Reading the interface between a minibinder and RimP

The target is RimP from Streptococcus pneumoniae serotype 4, a factor that helps the small ribosomal subunit mature. The site is an exposed edge of a beta sheet, together with the neighboring helices and loops, where hydrophobic patches lie among acidic side chains.

Target sequence: MDAIATIVELVREVVEPVIEAPFELVDIEYGKIGSDMILSIFVDKPEGITLNDTADLTEIISPVLDTIKPDPFPEQYFLEITSPGLERPLKTKDAVAGAVGKYIHVGLYQAIDKQKVFEGTLLAFEEDELTMEYMDKTRKKTVQIPYSLVSKARLAVKL

Starting minibinder, 87 residues: NLNLLKKRIIFRFMLNPAYFEPGSGEYKAAEEFNKSLIALSDEAVREGFTKAALEKARLEIIKRMREIVKKFPDNEYFRDELAFLEN

A model of the two together, with the target as the first chain:
Amino acid sequence: MDAIATIVELVREVVEPVIEAPFELVDIEYGKIGSDMILSIFVDKPEGITLNDTADLTEIISPVLDTIKPDPFPEQYFLEITSPGLERPLKTKDAVAGAVGKYIHVGLYQAIDKQKVFEGTLLAFEEDELTMEYMDKTRKKTVQIPYSLVSKARLAVKL
Amino acid sequence: NLNLLKKRIIFRFMLNPAYFEPGSGEYKAAEEFNKSLIALSDEAVREGFTKAALEKARLEIIKRMREIVKKFPDNEYFRDELAFLEN
């Protein structure tokens, strides 16, 4: 288990027990955005998370993170408690495979066709390669994206 | 000084600049939004992290996101994030 996965599991062990109905712990992420390390705790409830809910959860969750001994965090980090909403993260190959046929949003480490973001229908996920159909202005286009280039993937809402 | 703490609290999630080319206007806008979010979160913590302090910070960060959406009106990522903040 790599260092990030170890931190996420330690956090889950202390956070999951303190998240009570109507809240659900959806996911935990630990990673960089720019130069900043972010611990993201995704929570939800049936009617949706409000700012008051995130304030209440922060007061509950922040202290329990301090109970993990020895301190597992190698550097300064930001604690973020938020909701995935309708745009659930696709964090594994299995999650991406399960999203075949669905409208998704994909961010890339490197541009393909001068684009770092693709949003469209996931047509296939085969041999660790995503095939997506998207709209370029009024034209339907297809792109193949190696999973190794995917920096972020999530379900998306077509509006 | 809140920037010296090991764990710093942000009241909303950060944007991800990696969705954009480094040096682009969108990339810079996402980075500057994140700096504003950090500063407003630190202020809310200094004010006691009360619901009133958080609502004040929320209204300000919404204003900043609206300015970004106005500057990049065809950017779906920024519009989706604004809708999420306003919810």

All effects on binding described here are estimated from modeled structures, and none has been tested by experiment.

At the start, the binder's strand from Lys7 to Ile10 pairs with the target's sheet at Tyr77 and Leu79, while other binder side chains rest on the target helix carrying Leu51, Ala55 and Thr58. Each design makes replacements in the running best, initially this starting binder, and is compared with it.

What does I10F do in the binder's strand?

Prediction: The design ranks far lower. Binder Ile10 lies against target Phe78 and shares a backbone hydrogen bond with target Leu79. With phenylalanine, the binder cannot be placed reliably, so there are no new contacts to interpret. The ring may be too bulky for the paired strands.

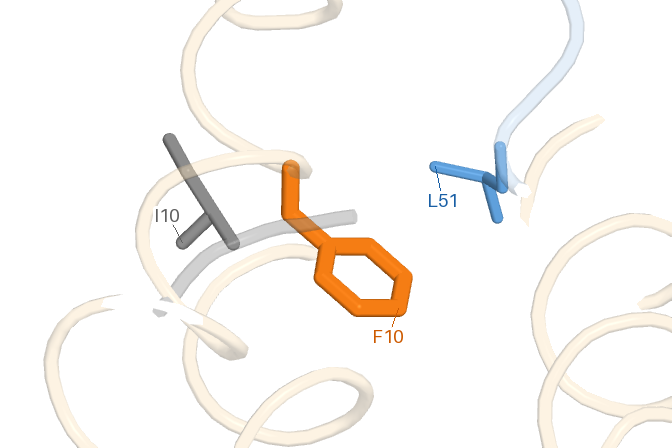
I10F near target Leu51, with the old binder laid onto the new pose, the old side chain gray, the new one orange and target residues blue. Dashes in these pictures mark polar contacts in a single prediction; the text counts only contacts that most of the models share.

How does N3F/L15M/F84L fare, spread over the first helix, a loop and the last helix?

Prediction: It ranks about level with the start and is set aside. Binder position 3 keeps its backbone hydrogen bond to target Gln76, and position 15 still only grazes target Ile33. Position 84 trades target Ser83 for Leu86. Nearby contacts also shift, with no evident net benefit.

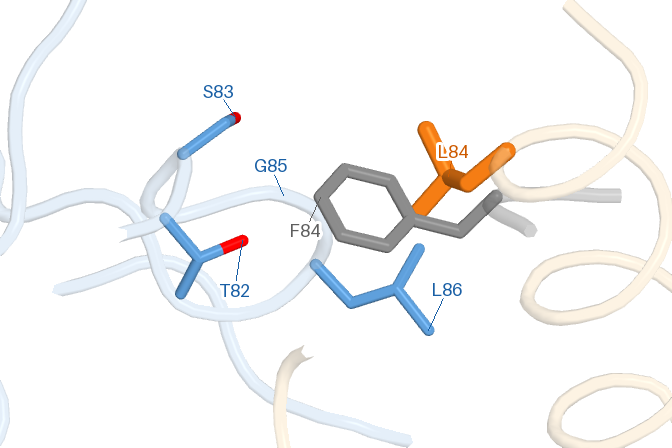
F84L beside target Thr82, Ser83, Gly85 and Leu86.

What follows from K7R, which exchanges one positive side chain for another in the strand?

Prediction: This replacement is predicted to destabilize the complex severely. Binder Lys7 hydrogen bonds to the backbone and side chain of target Ser62, forms a salt bridge with Asp66, and lies against Tyr77 and Leu79. The arginine design has no dependable pose. Perhaps this starting interface cannot readily adjust to the broader charged group.

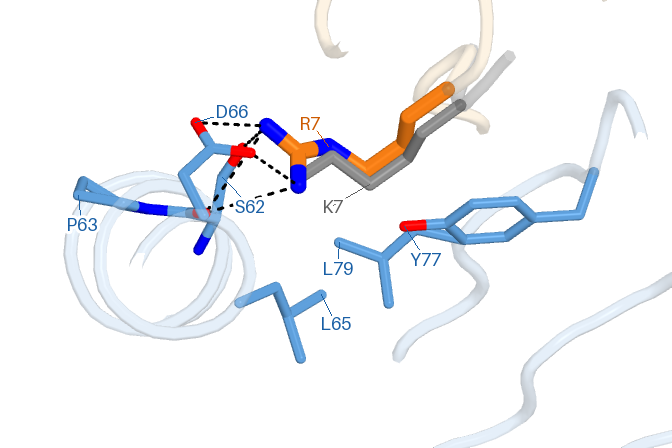
K7R among target Ser62, Asp66, Tyr77 and Leu79.

And K7N, at the same position?

Prediction: It also comes out far behind, with its placement uncertain. Asparagine is short and neutral, so it cannot reproduce the salt bridge to target Asp66 and probably gives up much of lysine's packing.

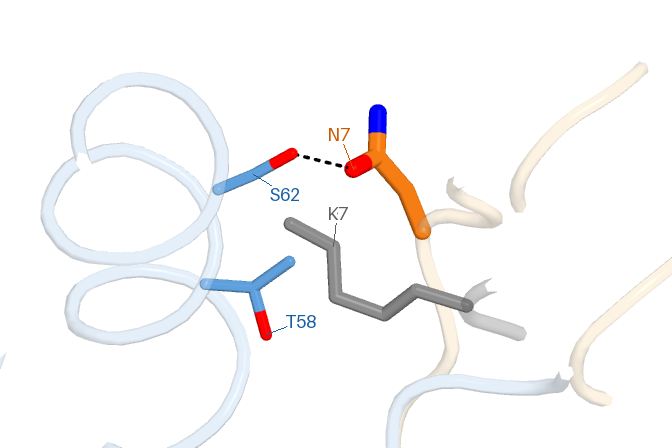
K7N near target Thr58 and Ser62, with the old binder laid onto the new pose.

What does F84L do by itself?

Prediction: The ranking hardly moves, and the start remains the running best. Binder Phe84 rests on target Ser83, whereas leucine only brushes Gly85 and Leu86. Binder Pro17 also picks up target Ile33. The ring appears dispensable in this setting.

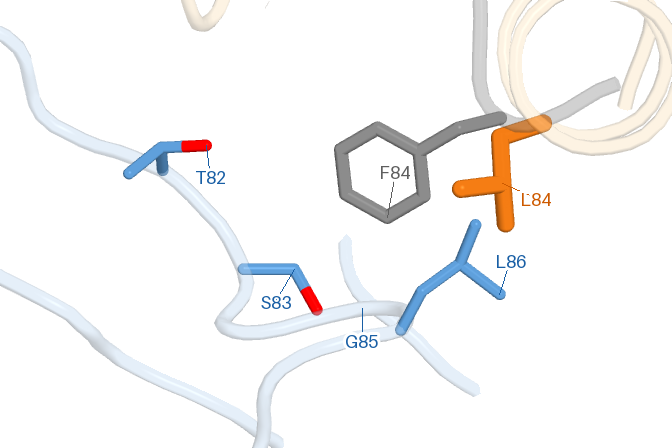
F84L alone, near target Ser83, Gly85 and Leu86.

How does the complex respond to K6R, just before the strand?

Prediction: Binding is predicted to diminish sharply. Binder Lys6 forms a salt bridge with target Asp71, hydrogen bonds to the backbone of Phe73, and pairs its own backbone with Tyr77. No trustworthy pose emerges with arginine. Since the charge is unchanged, this target loop may be sensitive to the shape of the group carrying it.

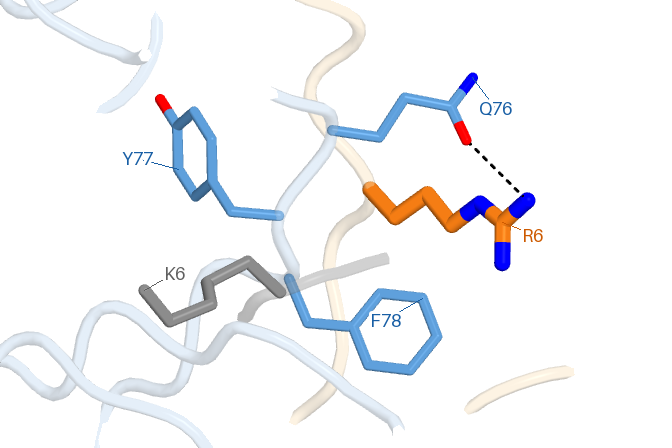
K6R near target Gln76, Tyr77 and Phe78, with the old binder laid onto the new pose.

What happens with I10L/F13P/N16R, in the strand and the loop after it?

Prediction: The design ranks far higher and becomes the running best. Binder Leu10 keeps the contacts of isoleucine. Pro13 touches target Thr82, giving up phenylalanine's contact with Glu80. Where Asn16 had no lasting contact, Arg16 lies against target Ile33 and forms a salt bridge with Glu80. Binder Phe84 also gains target Thr50 and Leu51. Proline may stiffen the loop while arginine complements the acidic surface, but this design cannot separate their contributions.

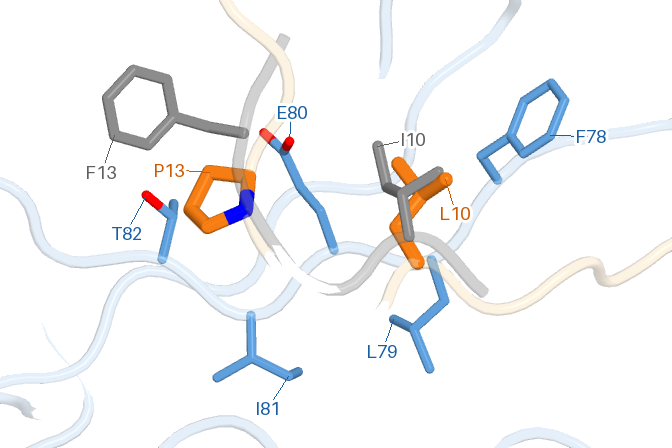
I10L and F13P along target Phe78, Leu79, Glu80 and Thr82.

What if L10I puts isoleucine back?

Prediction: The two rank about equally, and Leu10 stays. Both side chains meet target Phe78 and preserve the backbone bond to Leu79, with isoleucine also touching Glu80. The preceding gain therefore probably comes from F13P, N16R or both.

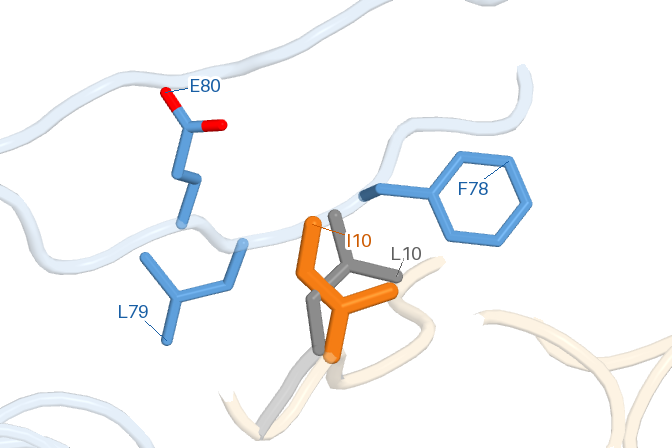
L10I against target Phe78, Leu79 and Glu80.

What is the effect of reversing a charge with K6D?

Prediction: The design ranks worse. Binder Asp6 retains the backbone pairing with target Tyr77 and hydrogen bonds to Gln76, but loses the salt bridge to Asp71 and the bond to Phe73. New contacts from binder Leu4 and Leu5 apparently cannot make up for putting a short, negative side chain beside an acidic loop.

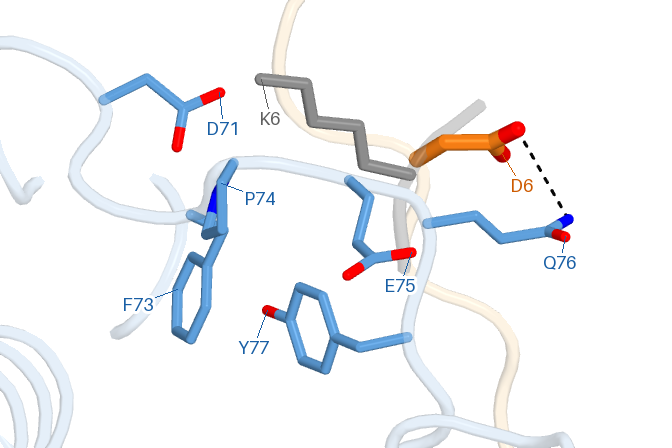
K6D beside target Asp71, Phe73, Gln76 and Tyr77.

How does R12G, which removes a loop side chain, compare?

Prediction: It comes out slightly ahead and is carried forward. Binder Arg12 only skims target Leu51, and glycine makes similarly faint contact with Leu51 and Glu80. Elsewhere, binder Phe84 gains target Ile49. Glycine may let the loop settle more easily, though the contacts offer little explanation.

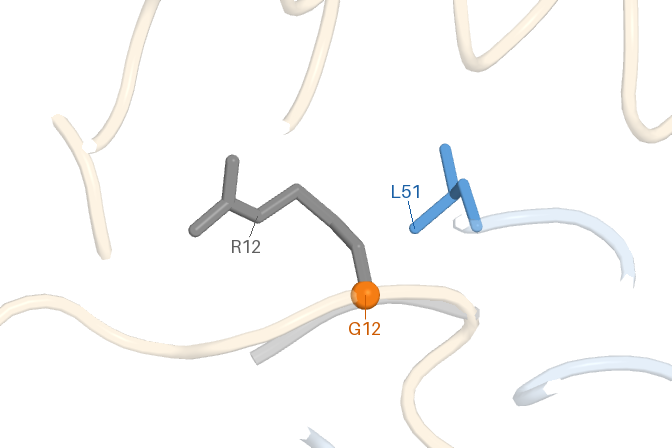
R12G near target Leu51.

What does E81Y do in the last helix?

Prediction: It is predicted to boost binding, and this design becomes the running best. Binder Glu81 has no persistent partner, while tyrosine lightly touches target Leu86. Binder Phe11 gains a backbone hydrogen bond to target Thr54, and Pro13 now meets target Glu80. With so little direct contact, the benefit may come from these adjustments or from removing a negative charge near an acidic target.

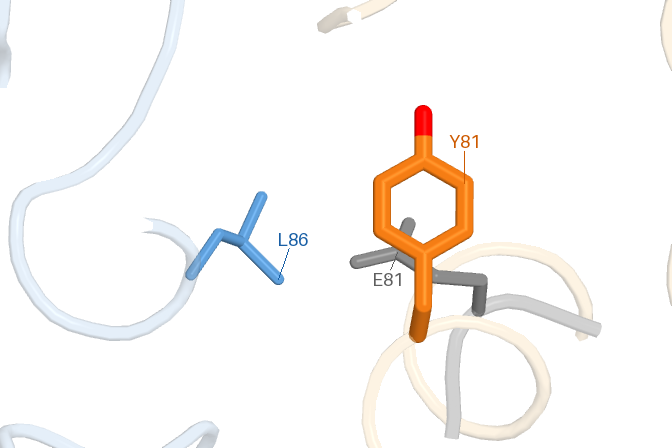
E81Y near target Leu86.

How does K7R fare in the present running best?

Prediction: This time the ranking is essentially unchanged, and lysine is retained. Binder Arg7 keeps the bonds to target Ser62 and Asp66, adds a hydrogen bond to Tyr77, and lies against Leu65 and Leu79. Arginine can evidently fit, perhaps because the rest of the interface now holds the binder in place. The effect of a replacement can depend on the sequence around it.

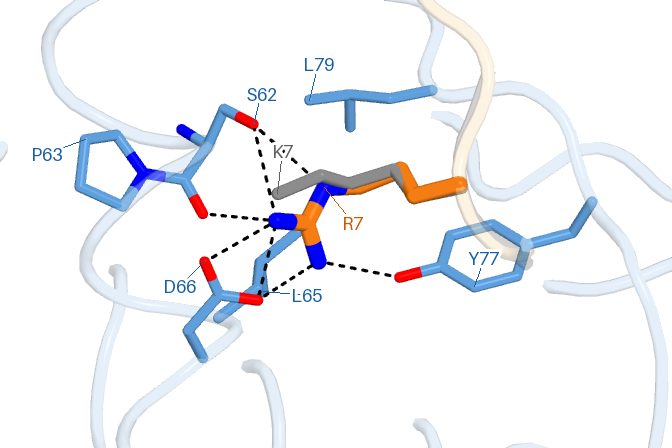
K7R among target Ser62, Leu65, Asp66, Tyr77 and Leu79.

What comes of L2Y/P13D/L54W, in the first helix, the loop and the third helix?

Prediction: The combination ranks far worse. Binder Tyr2 gains target Asp71, Trp54 stays on target Ala55, and Asp13 hydrogen bonds to target Thr82 but lacks proline's contact with Leu86. Binder Phe11 loses its bond to target Thr54, and Phe49 leaves target Ala55 and Thr58. Aspartate beside target Glu80 may be unfavorable, as may the close approach of binder Glu76 to target Glu87, but no single replacement can be blamed.

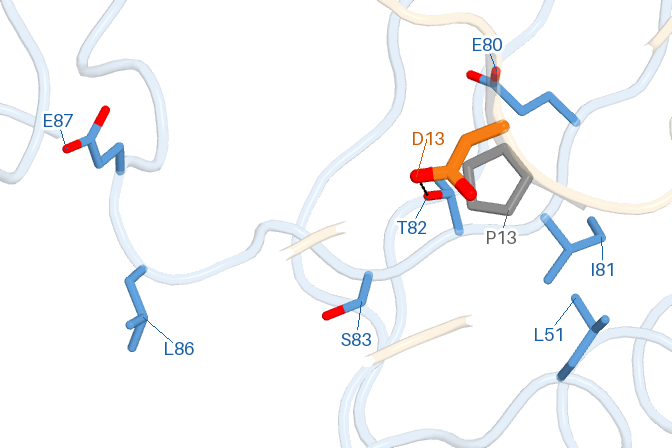
P13D near target Glu80, Thr82, Leu86 and Glu87.

What about Y19M, farther along the loop?

Prediction: It is predicted to destabilize the complex. Binder Tyr19 rests against target Glu87, whereas methionine contacts Val157 and Leu159 at the target's end. Binder Pro13 loses target Glu80, and Phe84 loses target Ile49. The tyrosine ring may help hold this side of the interface in position.

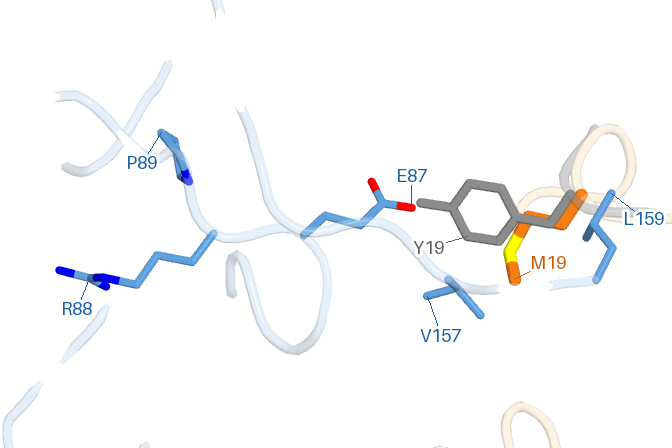
Y19M with target Glu87, Val157 and Leu159.

Where does R58M, in the third helix, place the design?

Prediction: It roughly ties with the running best and is not adopted. Methionine meets target Leu51 as arginine does and adds Asn52, while other contacts come and go. Binder position 58 seems to contribute through the nonpolar length of its side chain more than through charge.

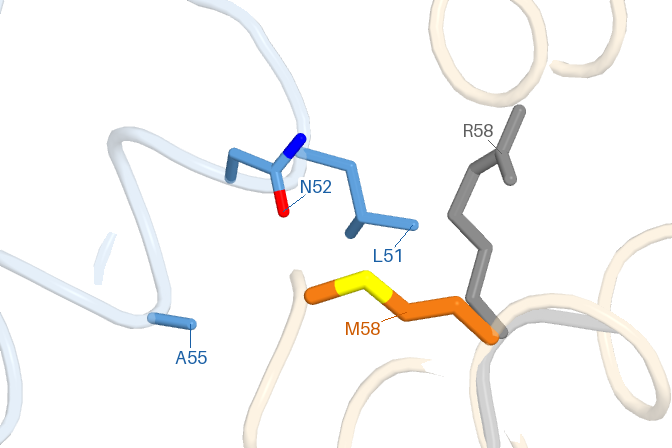
R58M beside target Leu51, Asn52 and Ala55.

What does F11L do just after the strand?

Prediction: The design comes out behind. Binder Phe11 covers target Leu51 and makes a backbone hydrogen bond to Thr54, whereas leucine scarcely reaches either. Binder Phe49 also loses target Ala55 and Thr58, although that happens with R58M at no clear cost. The loss at position 11 itself is thus the likelier cause.

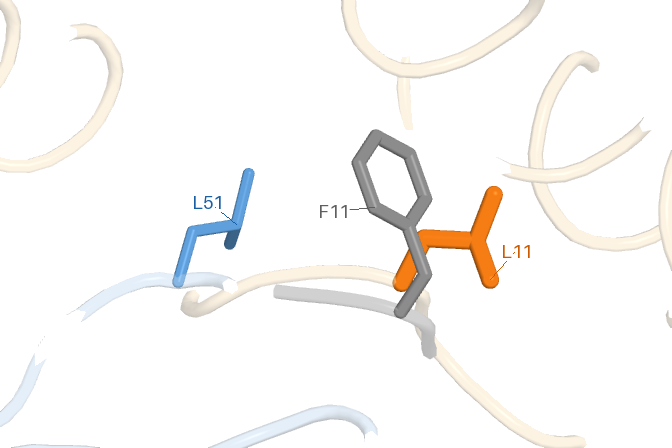
F11L near target Leu51.

The best design overall carries I10L/R12G/F13P/N16R/E81Y. It ranks far higher than the start, and its interface is modeled with confidence.

Final sequence: NLNLLKKRILFGPMLRPAYFEPGSGEYKAAEEFNKSLIALSDEAVREGFTKAALEKARLEIIKRMREIVKKFPDNEYFRDYLAFLEN

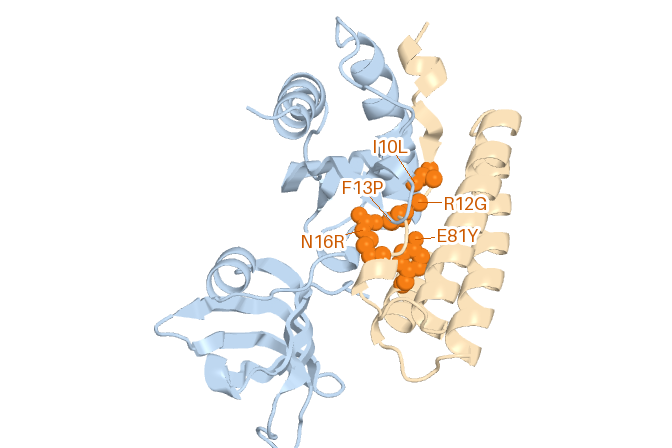
The whole final complex, with the target pale blue, the binder pale orange and the side chains that differ from the start as orange spheres.

The predictions favor a binder whose strand pairs with target Tyr77 and Leu79, with positive side chains meeting the acidic residues at either end. Binder position 6 does best with lysine, which reaches target Asp71 and the backbone of Phe73. Position 7 calls for a long, positive side chain at target Ser62 and Asp66, with lysine serving in both settings examined and arginine in only one. Position 10 suits leucine or isoleucine against target Phe78, and position 11 favors phenylalanine over leucine against target Leu51.

In the binder's loop, the favored combination is Pro13 with Arg16, which in the final model forms salt bridges to target Glu80 and Glu87. Glycine at binder position 12 helps slightly, and tyrosine is preferred at 19 and 81. Positions 58 and 84 tolerate the nonpolar alternatives tried. The predictions argue against aspartate or arginine at 6, asparagine at 7, phenylalanine at 10, methionine at 19 and the combination L2Y/P13D/L54W, and they suggest caution in bringing negative charge close to this acidic site.